The binder covers a surface near the C-terminus of a DUF1636 family protein from Roseibium. There a loop, a short helical stretch and a strand present aromatic side chains, several positive charges and backbone groups available for hydrogen bonding.

Target sequence: MPVYLHLCSTCDAGRSQEDLMLMQRTFAQARLPRPVTVLTQPCMNVCSEPVTLSLQGQGLATCIFSGVQVEKDIDDLVATVRCWVEAPAGWIDNALACGRLRFCLKARVPALPEAR

Starting minibinder, 94 residues: NEVKKELEEIKKGGFKSNEELAQGIINYFLMSSGPEMKKFLISLLKELGKEEPKFKKVAEILIKFMKKMKKEKYYYYSSDSPEVKEVLKEVKKQ

Predicted complex (target, then binder):
Amino acid sequence: MPVYLHLCSTCDAGRSQEDLMLMQRTFAQARLPRPVTVLTQPCMNVCSEPVTLSLQGQGLATCIFSGVQVEKDIDDLVATVRCWVEAPAGWIDNALACGRLRFCLKARVPALPEAR
Amino acid sequence: NEVKKELEEIKKGGFKSNEELAQGIINYFLMSSGPEMKKFLISLLKELGKEEPKFKKVAEILIKFMKKMKKEKYYYYSSDSPEVKEVLKEVKKQ
């Protein structure tokens, strides 16, 4: 089951294509427990602190980060996604390994209950 | 030790204002919900206030915030919740 990284395409339009390609290449090589699909999304209402990313996956908490510097933070982003997919229900409870992204969390919504 | 190492990383983080630093630490706290991480972050803030006097008041405000937050509430907190905004307003006065 793939998981999804959504890169905001409108908050910093001049860099969004470059950041998307870097993320797509990086996550294709990252050897994570799940396939990662990187997409763009229009505005997520956090435009004052570009760049905004969200993490979304079936059975995982949804996380929104802002102020991410994709090129500089790319290794921390990989580490964060690893922590996220490995955490029970995607709920990270120790963000030390997430590097700079531990300062960037804007919102987190618990995973949906298991399908009935 | 791990506190000193993390303190150096925070100093390198380039936070531009008291509000930016406070927001970052709050986000870290909300992303680290376990009791061991709460103790770690309180120790970190104490050391930050000791080594950087300009942040001592901010660190005290954040420690107070972390100690009074009930565990049920921080599972559903966002970085924009009213409680966080009130802390940031207090930090801005420093």

Every structure and outcome here reflects how a prediction model sees the interface, and none comes from an experiment. Target residues are identified as such, and all others belong to the binder.

At the start, I10, F15, N27 and Y28 gather around target F103, while E6 pairs with target R102. M31, in helix 2, rests against target F65, A95, C98 and L105, and a later binder loop reaches target W91, K106 and P110. Each candidate is made from the baseline, the best design so far, and compared with it.

The first candidate carries the loop change S78E, and predicted binding is about the same. Serine only grazes target K106, and so does glutamate. Opposite charges could attract here, but no salt bridge forms, and the starting design remains the baseline.

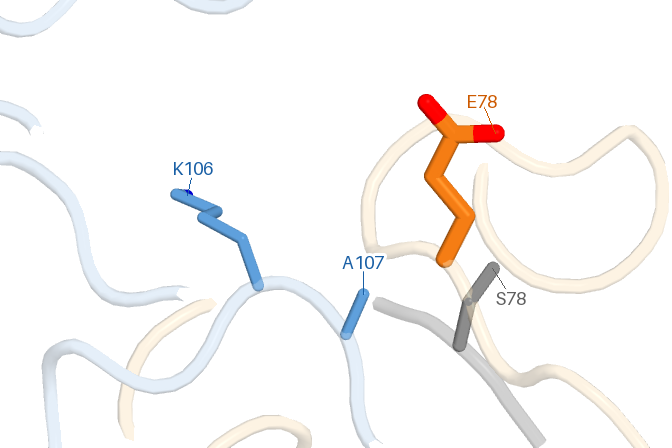
S78E near target K106 and A107, with the old side chain in gray, the new one in orange and target residues in blue. Dashes in these pictures mark polar contacts in a single prediction; some don't hold up in repeat predictions, and the text doesn't count them.

M37K, in helix 3, is predicted to impair binding. Methionine lies against target N94, whereas the lysine version cannot be modelled with confidence, leaving no new contacts to interpret. A long, charged side chain may fit poorly beside this target loop. M37 stays.

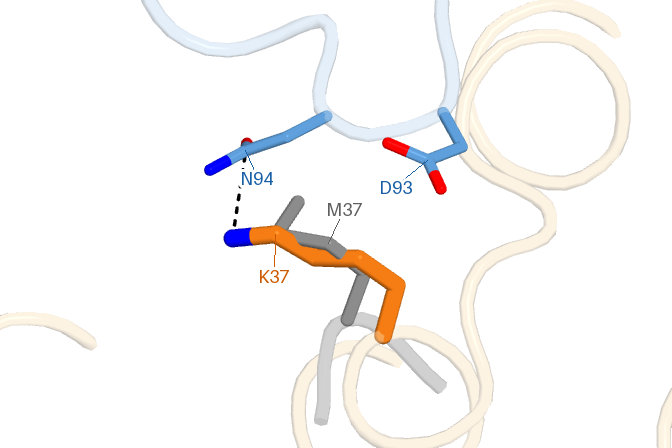
M37K beside target D93 and N94.

With G13I in helix 1 and I25L in helix 2, the candidate is predicted to bind more tightly. Glycine has no lasting contact, but I13 reaches target R100 and F103. Position 25 only brushes target F103 with either side chain. The added nonpolar surface at 13 is a plausible cause, although the pair does not isolate it. Both changes enter the baseline.

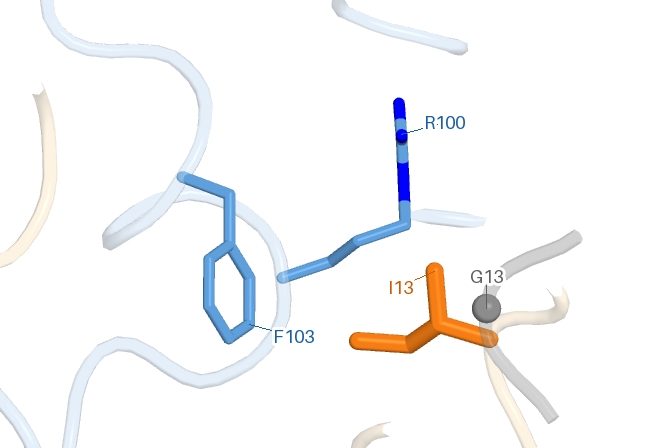
G13I with target R100 and F103.

Combining E6R and I13L in helix 1 makes predicted binding weaker. L13 keeps the contacts with target R100 and F103, while R6 lies on target L96 and gives up the salt bridge to target R102. The hydrogen bond from S32 to the backbone of target A95 also disappears. Charge reversal is the natural suspect, but leucine may contribute, and neither change is kept.

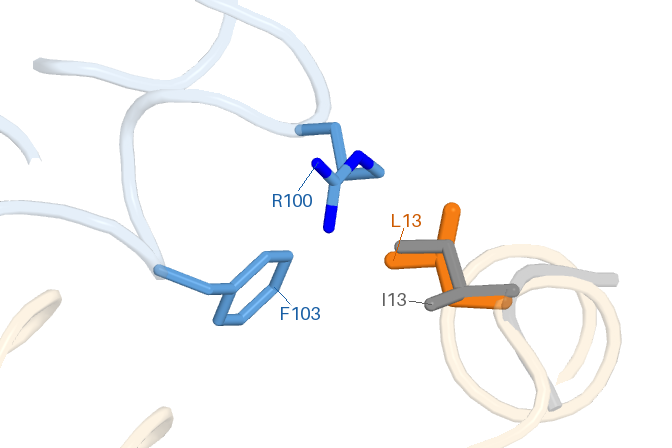
I13L with target R100 and F103.

For E6D, the predicted effect is positive. Aspartate preserves the salt bridge to target R102 with a side chain one carbon shorter. Elsewhere, I10 settles against target F103, the M31 backbone bonds to target R108, and S33 bonds to target W91, though Y75 leaves target P110. The shorter acid may let the binder seat more favorably. D6 joins the baseline.

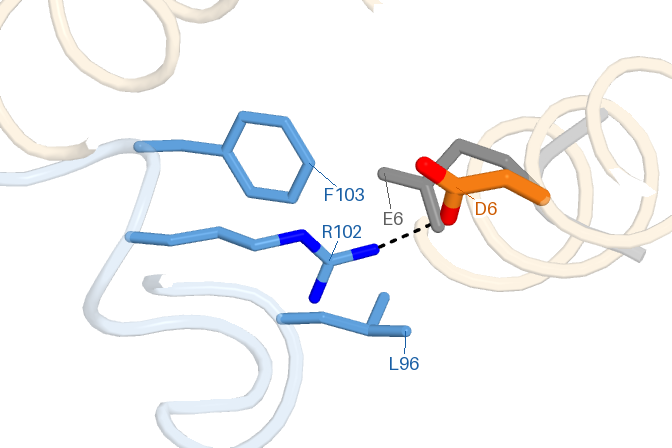
E6D among target L96, R102 and F103.

The candidate with L25R in helix 2 and the loop change Y75F is predicted to bind far more weakly. R25 presses on target F103 and brings a positive charge close to target R102, while I10 and F15 lose their hold on that phenylalanine. F75 retains little of the tyrosine's contact with target W91. Repulsion and disturbed packing could both matter, and the pair is discarded.

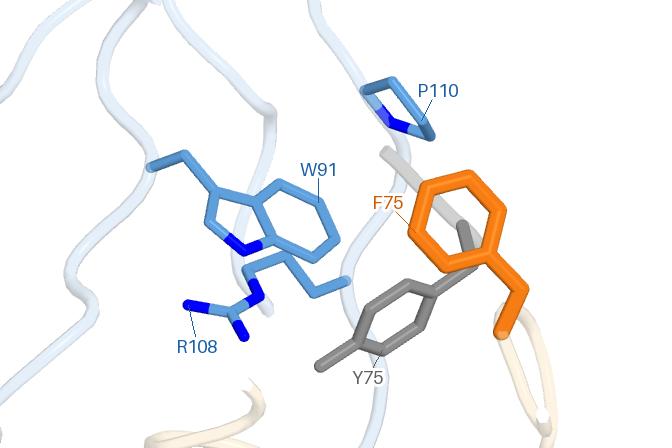
Y75F near target W91, R108 and P110.

S32G, in the loop after helix 2, is expected to reduce affinity. Serine hydrogen-bonds to the backbone of target A95, whereas glycine merely skims target I92 through A95. Neighboring S33 also loses bonds to target W91 and I92. Removing the hydroxyl and adding flexibility probably loosens this loop, despite new contacts elsewhere. The baseline keeps S32.

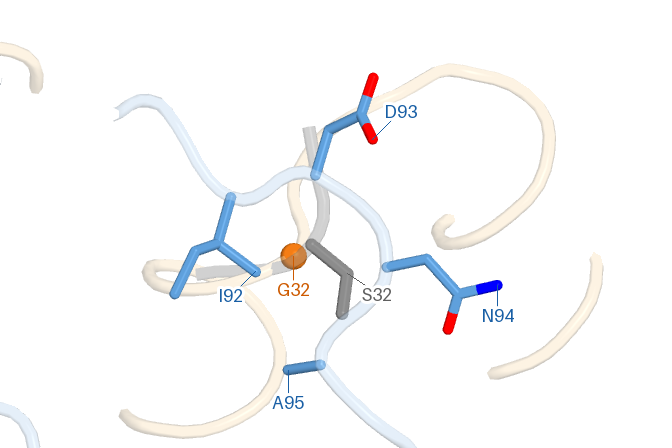
S32G alongside target I92, D93, N94 and A95.

Predicted binding is weaker with Y28H in helix 2. Histidine stays against target R102 and F103 and even adds a hydrogen bond to the arginine, but it no longer reaches target A95. S33 loses contacts with target W91 and I92 as well. The larger tyrosine ring seems better able to span this patch, and it is retained.

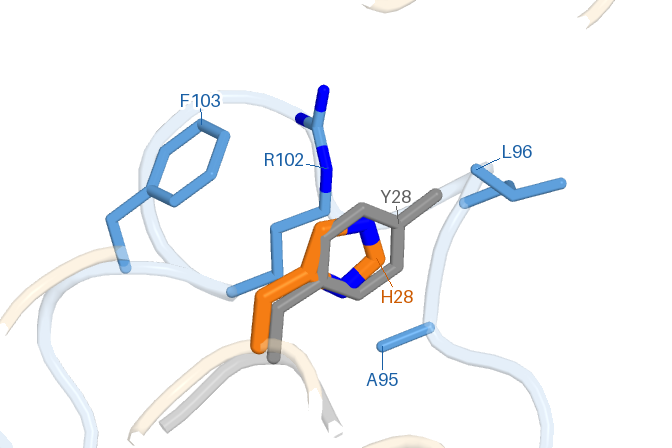
Y28H among target A95, L96, R102 and F103.

The loop change Y77F has a negative predicted effect. Tyrosine lies against target L105 and K106 and shares a backbone hydrogen bond with target R108. Phenylalanine keeps only a glancing contact with that arginine. Since the two differ by just a hydroxyl, that group may help position the loop along the target strand. Y77 stays.

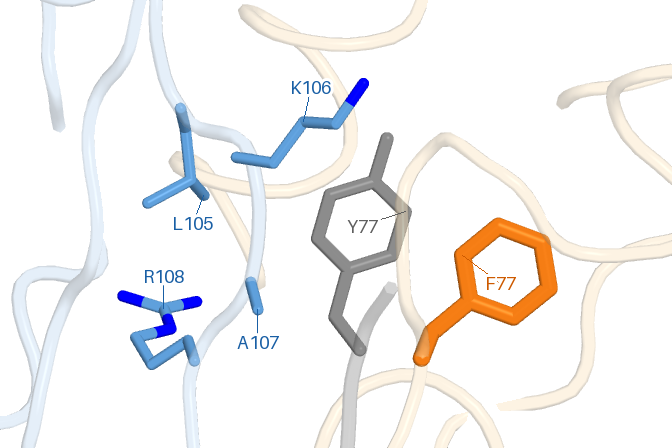
Y77F beside target L105, K106, A107 and R108.

Together, the loop changes S32H and G34Y are predicted to impair binding severely. H32 keeps the bond to the backbone of target A95, but Y34 replaces glycine's backbone hydrogen bond to target D93 with packing on target D93 and N94. Between them, S33 loses its bonds to target I92. The bulky rings may distort a loop that depends on close backbone pairing, though their separate effects are unknown. Neither is adopted.

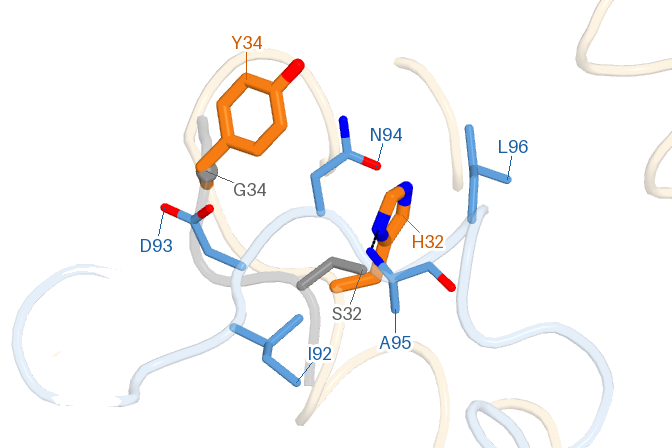
S32H and G34Y along target I92 through L96.

S33H leaves predicted binding essentially unchanged. Histidine preserves the backbone pairing with target I92 and D93 and still lies against target W91. It trades serine's hydrogen bonds to target W91 and I92 for one to target R108, while Y74 loses packing on target W91 and P110. Gains and losses appear to cancel, and S33 remains.

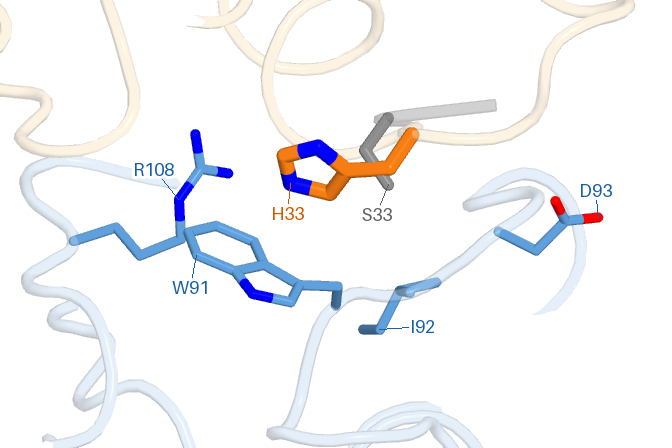
S33H with target W91, I92, D93 and R108.

For the loop change S79D, the predicted effect is neutral. Both residues touch target K106 and pair with it backbone to backbone. Aspartate adds a salt bridge to the lysine but gives up serine's other hydrogen bond to its backbone, and Y76 leaves target P110. Surface salt bridges often yield little because both charges must shed water, which may apply here. The baseline stands.

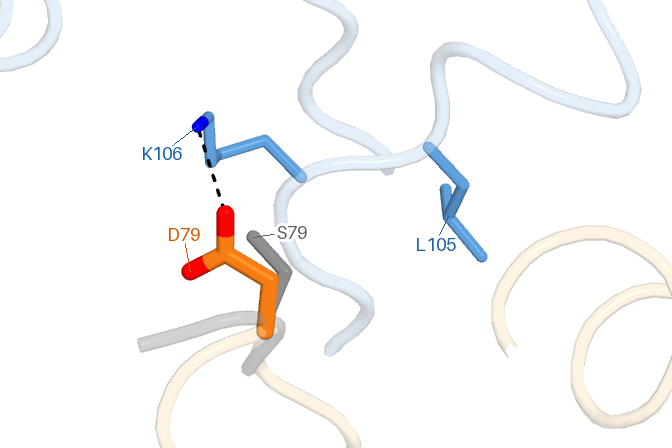
S79D beside target L105 and K106.

A candidate bearing the loop changes S33D and Y74H is predicted to bind about as tightly as the baseline. D33 keeps the hydrogen bond to target W91 and gains a salt bridge to target R108, but loses the bonds to target I92. H74 still covers target W91 and P110 without reaching target A89. This may be another even exchange, and neither change is carried forward.

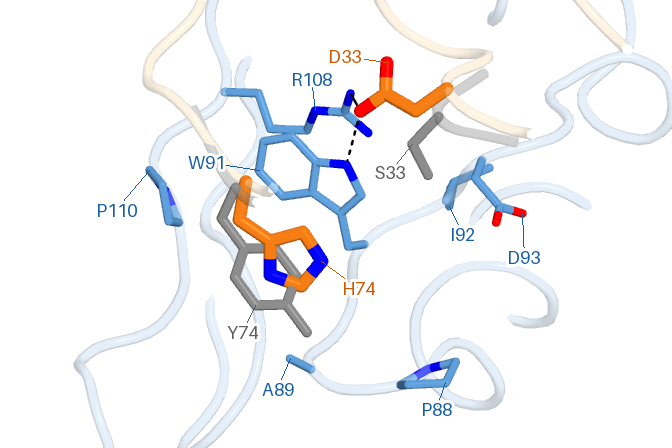
S33D and Y74H near target A89, W91, I92, D93, R108 and P110.

F15L, in the loop after helix 1, is expected to reduce affinity sharply. Phenylalanine rests against target F103, while leucine finds no stable contact with the target. Backbone bonds from M31 to target R108 and from S33 to target I92 also vanish. The contact between aromatic rings appears to steady the wider interface, and F15 is kept.

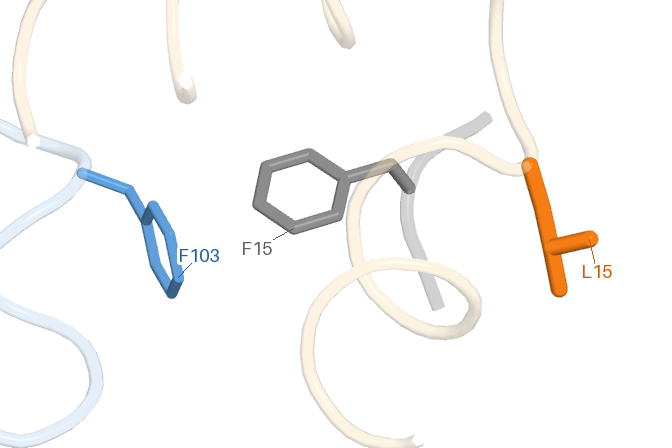
F15L with target F103.

With Y28D, the candidate is predicted to bind more weakly. Aspartate remains against target R102 and F103 and forms a salt bridge with the arginine. Like histidine, however, it misses target A95, and S33 again loses contacts with target W91 and I92. Both replacements suggest that tyrosine's reach is worth more than an added polar interaction, so Y28 stays.

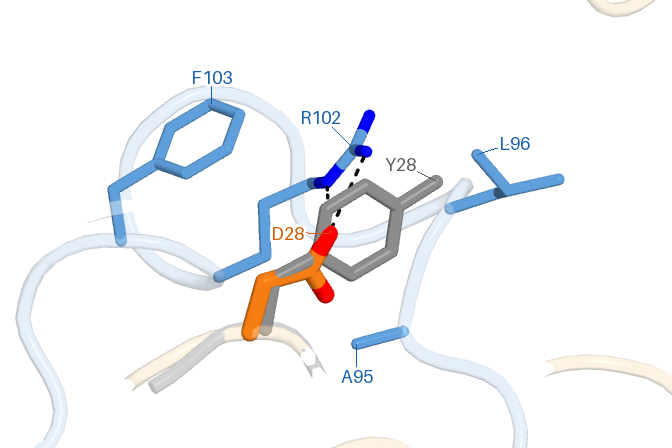
Y28D among target A95, L96, R102 and F103.

M37S is predicted to improve binding. Serine keeps methionine's contact with target N94 and adds a hydrogen bond to the backbone of target D93. Taken with the lysine result, this suggests that polarity alone is insufficient, and that a short hydrogen-bond donor suits the nearby target backbone. S37 becomes part of the baseline.

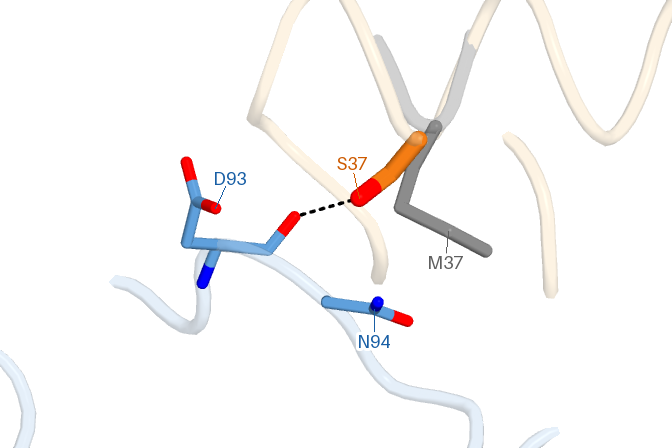
M37S beside target D93 and N94.

Pairing F40L in helix 3 with the loop change D80T gives weaker predicted binding. Position 40 has no consistent target contact in either design. D80 forms a salt bridge with target K106, which threonine scarcely reaches, and Y74 also loses contact with target P110. The missing charge pair is a likely cause, although F40L could alter the binder's own packing. Both changes are dropped.

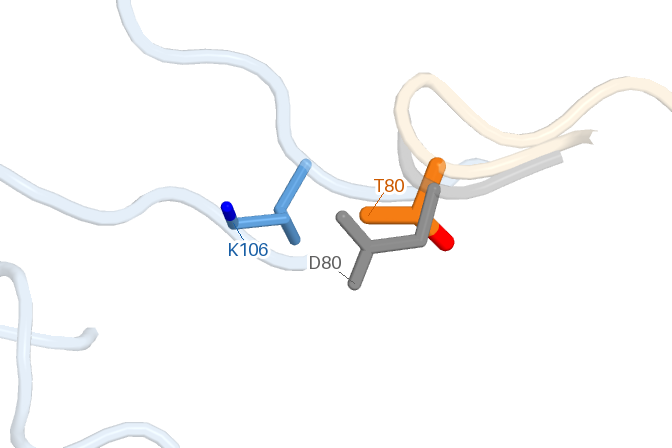
D80T with target K106.

L30F, in helix 2, is expected to enhance affinity. Leucine and phenylalanine make the same hydrogen bond to target R108 through their backbone, so the contacts do not explain the gain. F30 is carried forward.

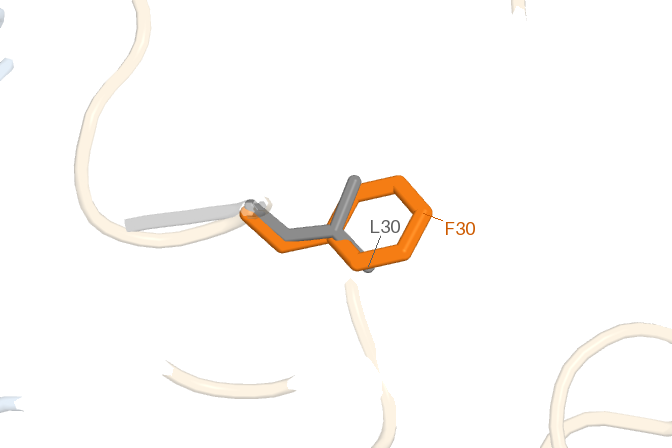
L30F, with no target residue close enough to be drawn.

The best design overall combines E6D, G13I, I25L, L30F and M37S. Its interface is modelled with confidence, and it is predicted to bind far more tightly than the starting design.

Final sequence: NEVKKDLEEIKKIGFKSNEELAQGLINYFFMSSGPESKKFLISLLKELGKEEPKFKKVAEILIKFMKKMKKEKYYYYSSDSPEVKEVLKEVKKQ

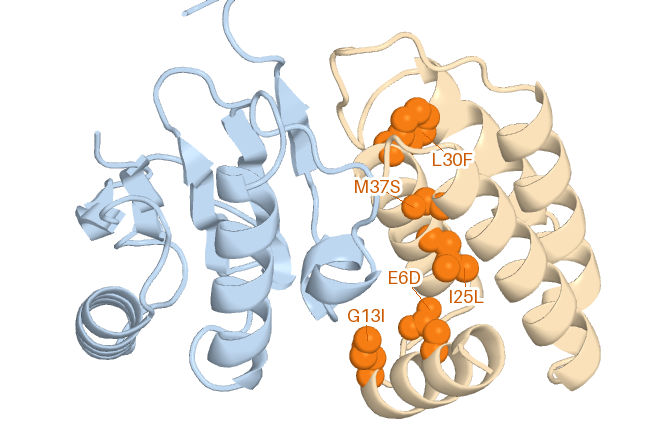
The final complex, with the target in pale blue, the binder in pale orange and side chains that differ from the start as orange spheres.

Against this target, the predictions favor a largely nonpolar cradle for target F103, built from I10, I13 and the rings of F15 and Y28, with a short acid at position 6 to meet target R102. N27 and M31 make central contacts, though no candidate tests them. Phenylalanine is preferred to leucine at 30 for reasons that remain unclear.

Along target W91 to A95, the predictions favor small residues that hydrogen-bond to the target backbone: S32, G34 and S37, with position 33 more tolerant of substitution. Along target L105 to R108, they favor tyrosine at 77 and probably an acid at 80 for target K106, while extra acids at 78 or 79 bring no predicted benefit.

The changes to avoid are smaller side chains at 15 or 28, loss of the hydroxyl at 32 or 77, and lysine at 37. Evidence from paired changes also argues against positive charge near target R102 and against bulky rings at both 32 and 34.